# Mutations in a minibinder against a NIPSNAP domain-containing protein

The target was a NIPSNAP domain-containing protein, modelled with this sequence: MPFTEICIYQVKPQKVEEFETLMLEVKSFLEKQEGLLLFRFIKREYRIDMEQIKEGLPPLKINRIVKSVKYMLYWEFDTKESYGMAQKNLYNSYWKSIEKCLIVPHDKYLGEQLF

The starting minibinder had this sequence: SELKELIRQLRQALIPDDKEYGDDDDEYPGSYDDFDSDEDFFSFYFESTEEVIAYKKILIELSNQDDISEKNRKKIIEIINILNQLIEVLKANQ

In silico complex, binder last:
């Protein structure tokens, strides 16, 4: 069963370009880690509007000032052990640079794929 | 001081004055009002004058977005005006 993490980054708006450049570097770094099966890096650009959703309409872009630009990172690893080593290596190499872009500490959600 | 007052105005203007649900900003830690002082907020949020300038450019682009409401545009313009004054003071102190 693949082991998964969902990570949420909250990035200061004026650091978005810096953060996205950094994450391209992180992507290349993580592709070299043993056991990585899949990752996705998603930028939140659309607001939740339940009337749009109930009508089946396409989402609308965020049209207001935000405290932070939110990103979701989805990782799949073959084992918890390979995930653990990859996280150690990621933090040793990049955490200080990532942390500087964030308004708050990132959130992590760890689990195993059910389907 | 002029700088302290502008920072206070900026912080206050960035705090939402109504409840816009569904967009998550108030549901995560790290709100603009988590800091003990306005200066701590400012030093944390902006690490340089260049960052303040970059933030202003983002707000200008947002203010020009086709679907921006008049309420949101007015708020953005208010903040841009504060940022303009801040940038002048910051450059004068360099």

Nothing was measured in a laboratory; every structure and every effect on binding was computed.

1. In the presence of Asp17Tyr, predicted binding was greatly enhanced. The aspartate, in the binder's first helix, had made no lasting contact. The tyrosine lay against target Arg64 and Ile65 and hydrogen-bonded to the Ile65 backbone, while binder Asp18 and Tyr21 engaged target Lys67 and Arg64, respectively. A long ring with a polar tip seemed suited to a loop offering both nonpolar surface and exposed backbone. This mutant became the incumbent.

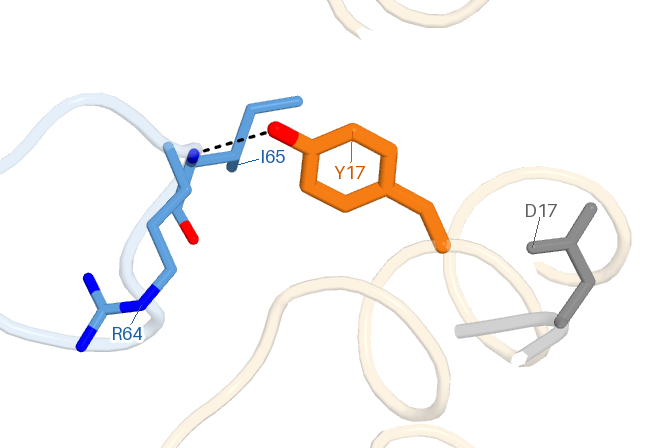
Asp17Tyr beside target Arg64 and Ile65, with the old binder laid onto the new pose, the old side chain gray, the new one orange and target residues blue. The close-ups each come from a single predicted structure, whose polar contacts are dashed; a bond that most other predictions lack is treated as absent in the text.

2. Tyr17Lys + Leu62Val was predicted to make a far worse binder. Lys17 kept none of the tyrosine's contacts, and a positive charge was probably ill suited to the neighborhood of target Arg64. In the third helix, Leu62 had covered target Asn63, Arg64 and Ile65, whereas the shorter valine only grazed Asn63 and Arg64. Either mutation could have been responsible, and neither was kept.

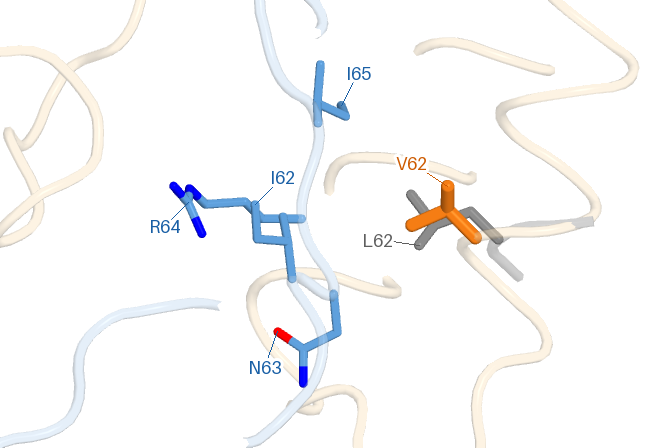
Leu62Val with target Ile62, Asn63, Arg64 and Ile65.

3. Under Phe44Tyr, the modelled interface became much weaker. Phe44, in the second helix, had rested on target Ile103. The tyrosine preserved this, hydrogen-bonded to the Ile103 backbone and also engaged target Lys12, so its own contacts did not explain the decline. Elsewhere, binder Glu51 lost its hydrogen bond to target Gln14 and approached the like-charged target Glu18, which may have outweighed those gains.

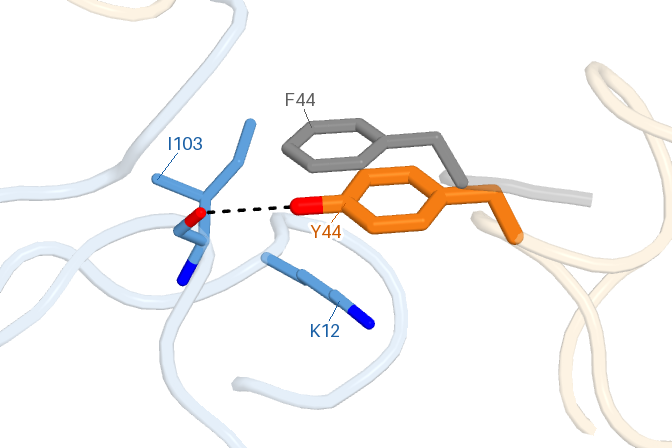
Phe44Tyr with target Lys12 and Ile103.

4. Following Leu62Gln, computed binding was sharply reduced. The glutamine hydrogen-bonded to the backbone of target Arg64 and stayed against that residue, but gave up the leucine's contacts with Asn63 and Ile65. Binder Tyr21 also lost its backbone bond to Arg64. A new polar bond was apparently poor compensation for hydrophobic cover of this loop.

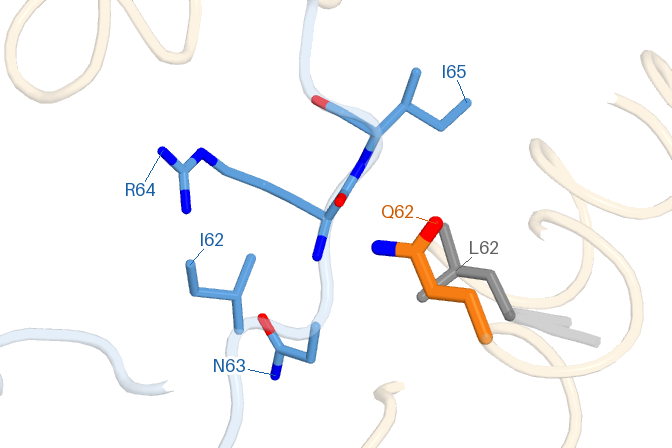
Leu62Gln with target Ile62, Asn63, Arg64 and Ile65.

5. Grafting Ile58Asp onto the incumbent loosened its predicted grip. Ile58, in the third helix, had sat against target Pro13, which the aspartate scarcely reached. A proline ring offers a carboxylate no hydrogen-bond donor, so a nonpolar partner was plausibly the better match. Binder Asp26 also let go of target Lys67.

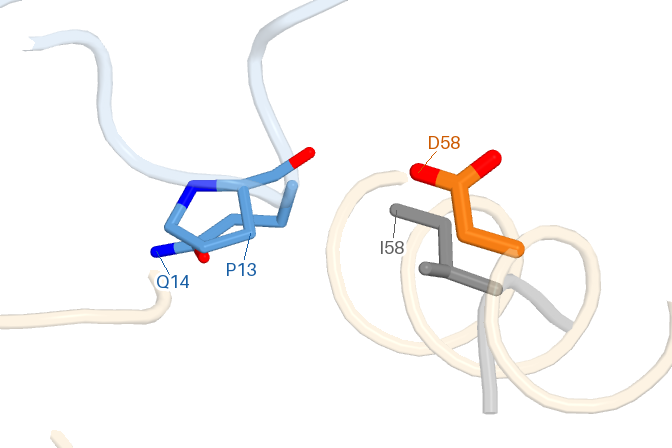
Ile58Asp with target Pro13 and Gln14.

6. Next came Glu51Gln, which greatly diminished predicted binding. From the third helix, the glutamate had formed a salt bridge with target Lys15 and a hydrogen bond with Gln14. The glutamine still lay against both residues but made neither bond. Since the side chains are almost the same size, the negative charge was probably what mattered.

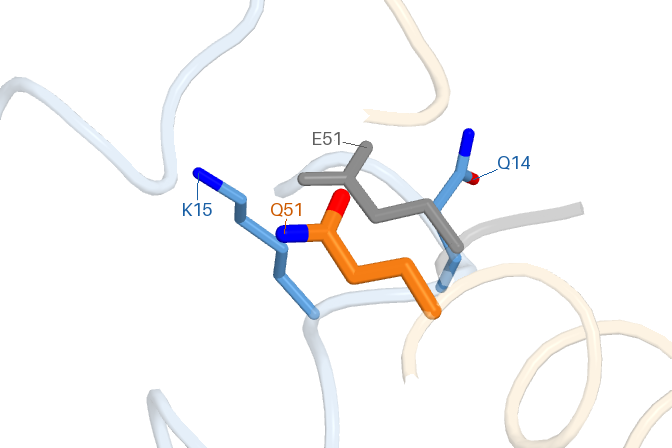
Glu51Gln with target Gln14 and Lys15.

7. With Glu27Met + Asp67Ser, both in binder loops, modelled binding appeared much diminished. Glu27 had only brushed target Lys67, and methionine found no steady partner. Ser67 kept the aspartate's backbone hydrogen bond to target Asn63 and added a further bond to it. These local changes explained little, although binder Tyr21 and Asp26 lost contacts as well. Removing acids from a binder facing so many basic residues may have been costly.

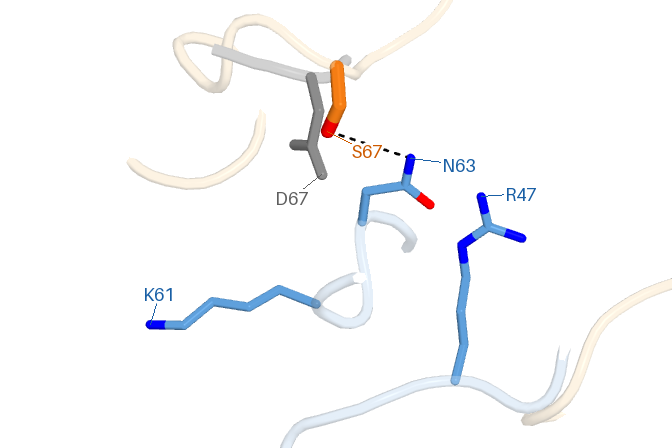
Asp67Ser with target Arg47, Lys61 and Asn63.

8. Gly30Pro was predicted to be roughly neutral. The glycine, in the binder's long acidic loop, had made a backbone hydrogen bond to target Lys67, whereas proline merely skimmed that residue. Binder Tyr45 picked up contact with Lys67, and Asp23 with target Arg64, perhaps offsetting the loss. The incumbent was retained.

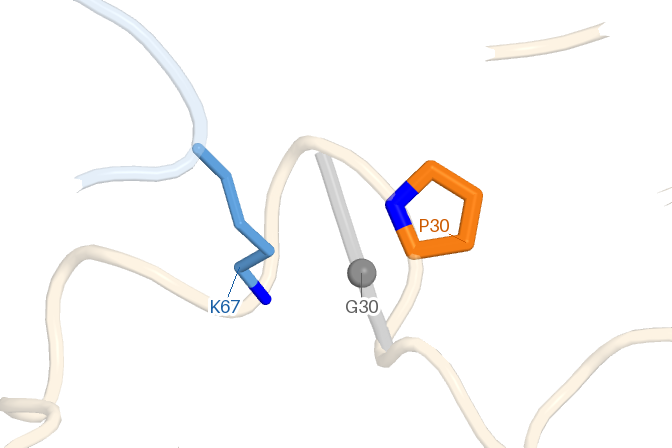
Gly30Pro with target Lys67.

9. Under Phe46Tyr + Tyr55His, the computed interface became far weaker. Loop position 46 leaned on target Gln14 with either ring. In the third helix, Tyr55 had lightly touched target Pro13, Gln14 and Ile65, while histidine settled against Gln14 alone. The more telling losses seemed to be indirect, including the hydrogen bonds from binder Tyr17 to target Ile65 and from Tyr21 to Arg64. The effects of the two mutations could not be separated.

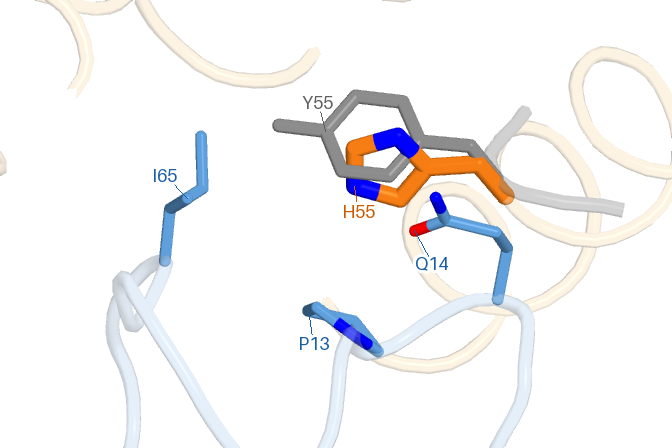
Tyr55His with target Pro13, Gln14 and Ile65.

10. After Asn72Leu, predicted binding fell steeply. Asn72, in the fourth helix, had hydrogen-bonded to the backbone of target Asn63. Leucine, similar in size but lacking the amide, could not do so and made only glancing contact. Binder Tyr21 also came away from target Arg64. This edge of the target loop appeared to need a polar partner.

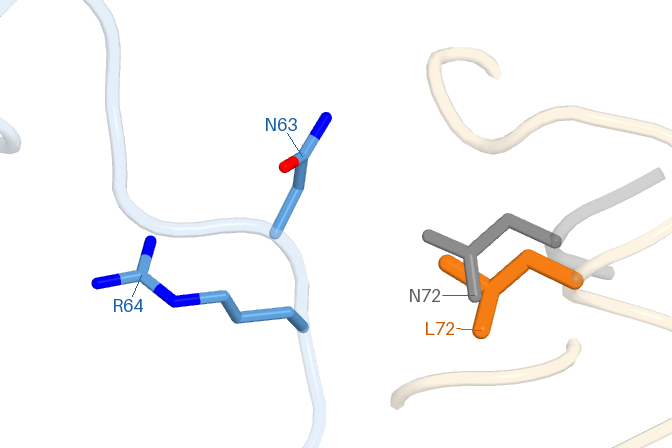
Asn72Leu with target Asn63 and Arg64.

11. Introducing Tyr17Phe greatly loosened the incumbent's modelled grip. The ring still met target Ile65, but without the hydroxyl it lost the hydrogen bond to that residue's backbone, and its contact with Arg64 went too. The salt bridge to Arg64 passed from binder Asp23 to Asp24 and Asp25. Aromatic bulk alone seemed insufficient at this position.

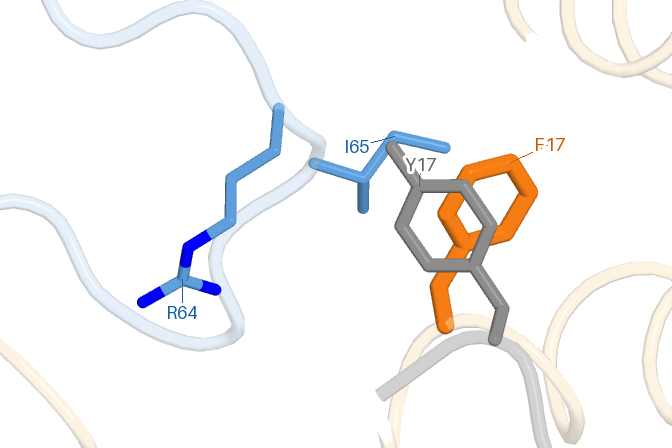
Tyr17Phe with target Arg64 and Ile65.

12. When Asp23Trp + Asp26Trp was examined, predicted binding was severely diminished. In the acidic loop, Asp23 had formed a salt bridge with target Arg64. Asp26 had formed one with Lys70, hydrogen-bonded to Lys67 and nestled against Arg64, Val66 and Lys67. The tryptophans instead found target Ile48 and Ile8, respectively. These hydrophobic contacts apparently could not replace a charged network, though each mutation's share was unknown.

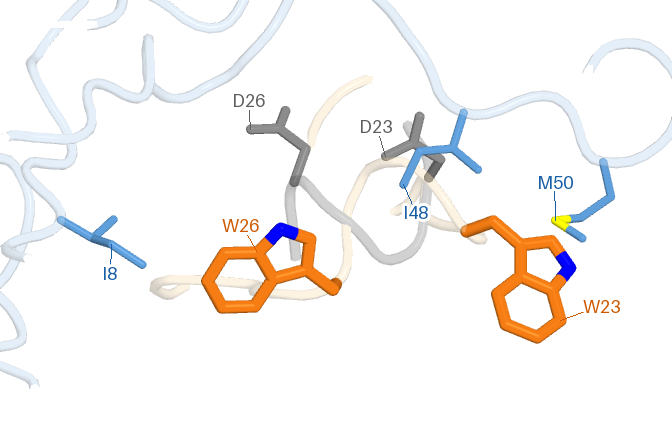
Asp23Trp + Asp26Trp with target Ile8, Ile48 and Met50, the old binder laid onto the new pose.

13. In the presence of Glu27Tyr + Glu47Ser, computed binding appeared essentially unaffected. Both loop glutamates had been marginal, Glu27 just reaching target Lys67 and Glu47 just reaching Lys12. The tyrosine made no stable contact, and the serine stayed at the fringe of Lys12. There had probably been little to lose at either position, and the incumbent stood.

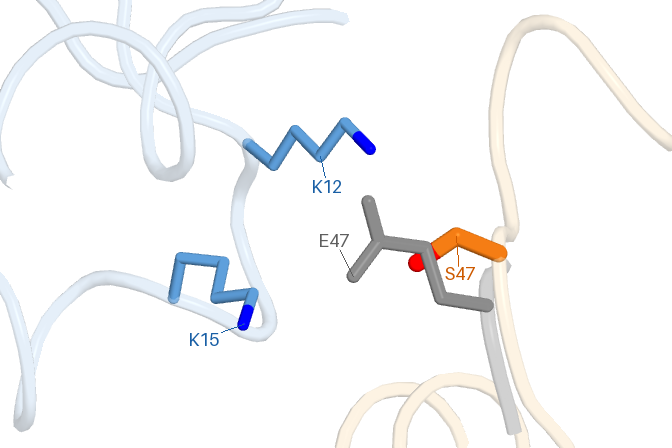
Glu47Ser with target Lys12 and Lys15.

14. Glu47Ser + Ile58Val was predicted to make a better binder. This time Ser47 hydrogen-bonded to target Lys12, which the glutamate had only grazed, and Val58 kept the isoleucine's nonpolar contact with target Pro13. The smaller side chains may have let this region seat more comfortably. Neither mutation had been tried alone, so the credit went to the pair, and this mutant became the incumbent.

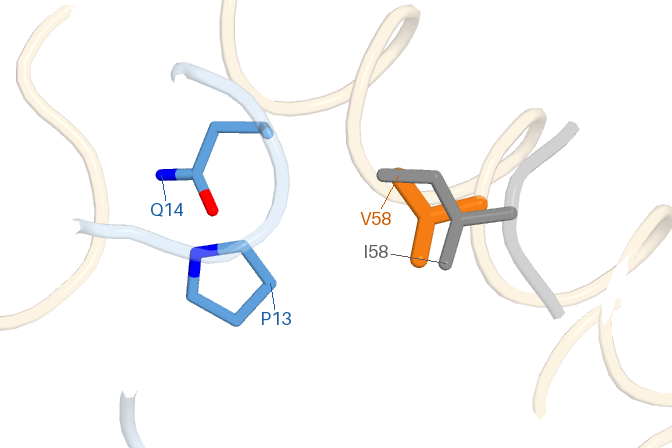
Ile58Val with target Pro13 and Gln14.

15. Under Phe44Tyr, now on the new incumbent, the predicted interface again became much weaker. The tyrosine retained the phenylalanine's contact with target Ile103 and added a hydrogen bond to its backbone. However, binder Tyr17 lost its bond to target Ile65, and Tyr21 its bond to Arg64. In both backgrounds, accommodating the hydroxyl may have disturbed more valuable contacts elsewhere.

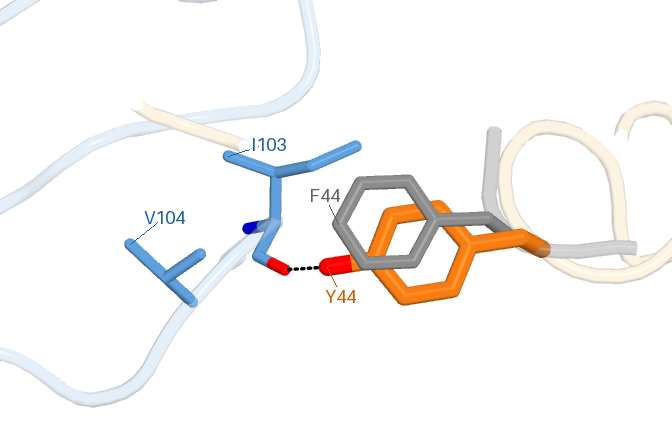
Phe44Tyr with target Ile103 and Val104.

16. Following Glu51Gln in this background, modelled binding was once more greatly reduced. Here the glutamate had formed salt bridges with both target Lys12 and Lys15, besides hydrogen-bonding to Gln14. Glutamine remained against Gln14 and Lys15 but lost all those bonds, strengthening the inference that this site called for an acid.

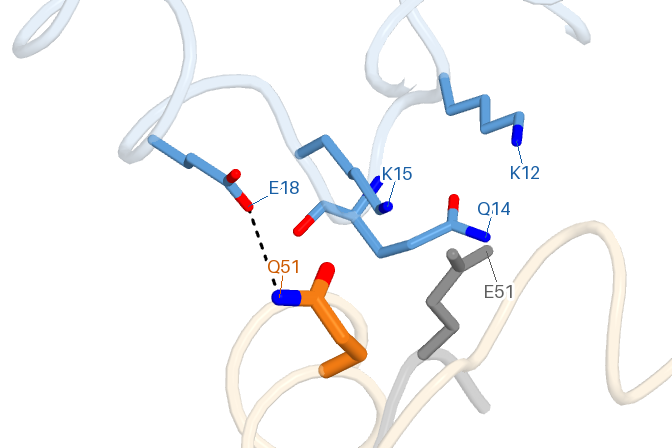
Glu51Gln with target Lys12, Gln14, Lys15 and Glu18.

17. Adding Gly30Pro + Tyr45Phe to the incumbent loosened its predicted grip. Pro30 made a backbone hydrogen bond to target Lys67, which the glycine had hardly reached in this background. Phe45, in the second helix, kept the tyrosine's contacts with target Gln14 and Ile103 and also met Lys67. Yet binder Tyr17 lost its bond to target Ile65. The earlier neutrality of Gly30Pro cast suspicion on Tyr45Phe, but the different background left that unproven.

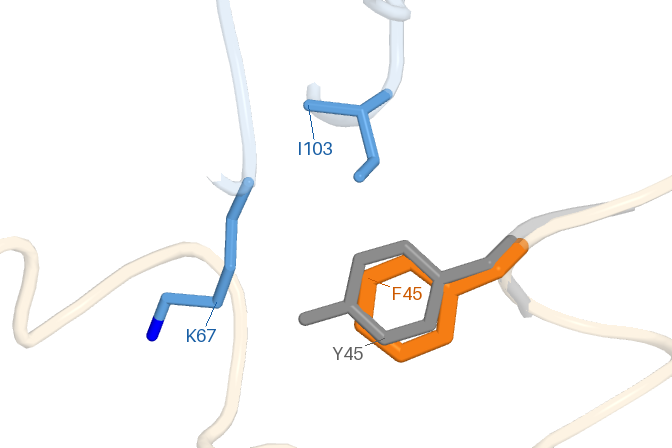
Tyr45Phe with target Lys67 and Ile103.

18. The reversion Tyr17Asp was examined next, and it greatly diminished computed binding. The tyrosine's contacts with target Arg64 and Ile65 vanished, and aspartate again found no steady partner. Binder Leu14 left Ile65, while Asp18 and Asp23 lost their salt bridges to target Lys67 and Arg64. The tyrosine thus seemed to hold its neighbors in place as well.

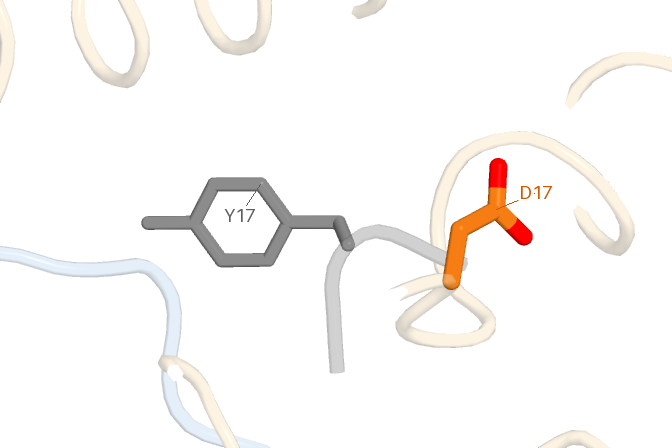
Tyr17Asp, with the old binder laid onto the new pose and no target residue close enough to draw.

19. With Glu51Val + Tyr55Glu, predicted binding appeared far weaker. Valine forfeited the glutamate's bonds to target Lys12, Gln14 and Lys15, keeping only a faint touch on Gln14. Tyr55 had rested against Gln14, whereas Glu55 only skirted it and Pro13. An acid one helical turn away evidently did not replace Glu51, although losing the ring may also have contributed.

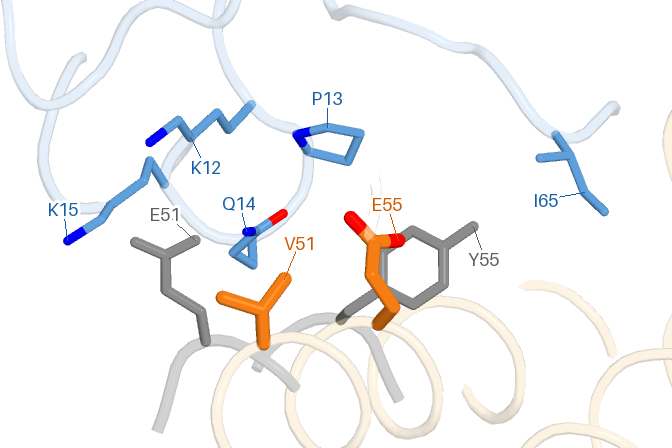
Glu51Val + Tyr55Glu with target Lys12, Pro13, Gln14, Lys15 and Ile65.

The best design overall was mutant 14, which carried Asp17Tyr + Glu47Ser + Ile58Val. It had a confidently modelled interface and was predicted to bind far better than the starting design.

Its sequence was: SELKELIRQLRQALIPYDKEYGDDDDEYPGSYDDFDSDEDFFSFYFSSTEEVIAYKKVLIELSNQDDISEKNRKKIIEIINILNQLIEVLKANQ

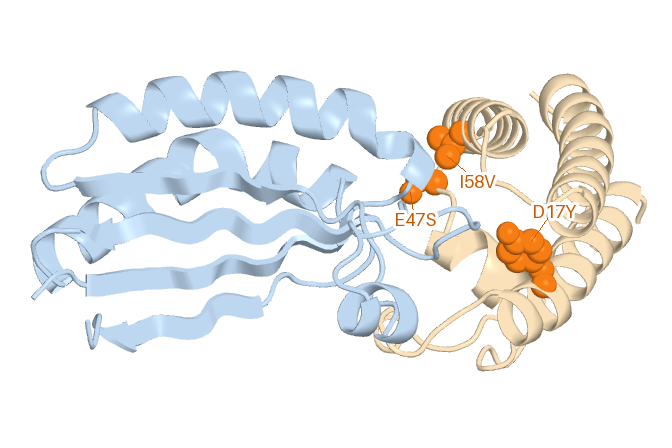
The whole final complex, with the target pale blue, the binder pale orange and the side chains that differ from the start as orange spheres.

The predictions favored a binder that held the target's loop from Asn63 to Lys67 with both nonpolar cover and backbone hydrogen bonds. Binder position 17 needed tyrosine, whose ring and hydroxyl served these two roles; phenylalanine and aspartate both fell well short. Leucine at binder position 62 supplied further cover, and asparagine at 72 bonded to the target's Asn63 backbone.

The predictions also favored acids facing the target's basic residues: binder Glu51 against Lys12 and Lys15, and Asp23 and Asp26, tested only together, against Arg44, Arg64 and Lys70. Target Pro13 suited an aliphatic residue at binder position 58, best as valine combined with Ser47, while target Ile103 preferred phenylalanine to tyrosine at position 44. Binder positions 27 and 30 appeared more forgiving.

The changes to avoid, on these predictions, were removing the acids that formed those salt bridges, putting polar side chains at binder positions 58 or 62, and stripping the hydrogen-bonding groups from 17 or 72. A new local hydrogen bond was no assurance of better predicted binding, particularly when the hold on target Arg64 and Ile65 slipped.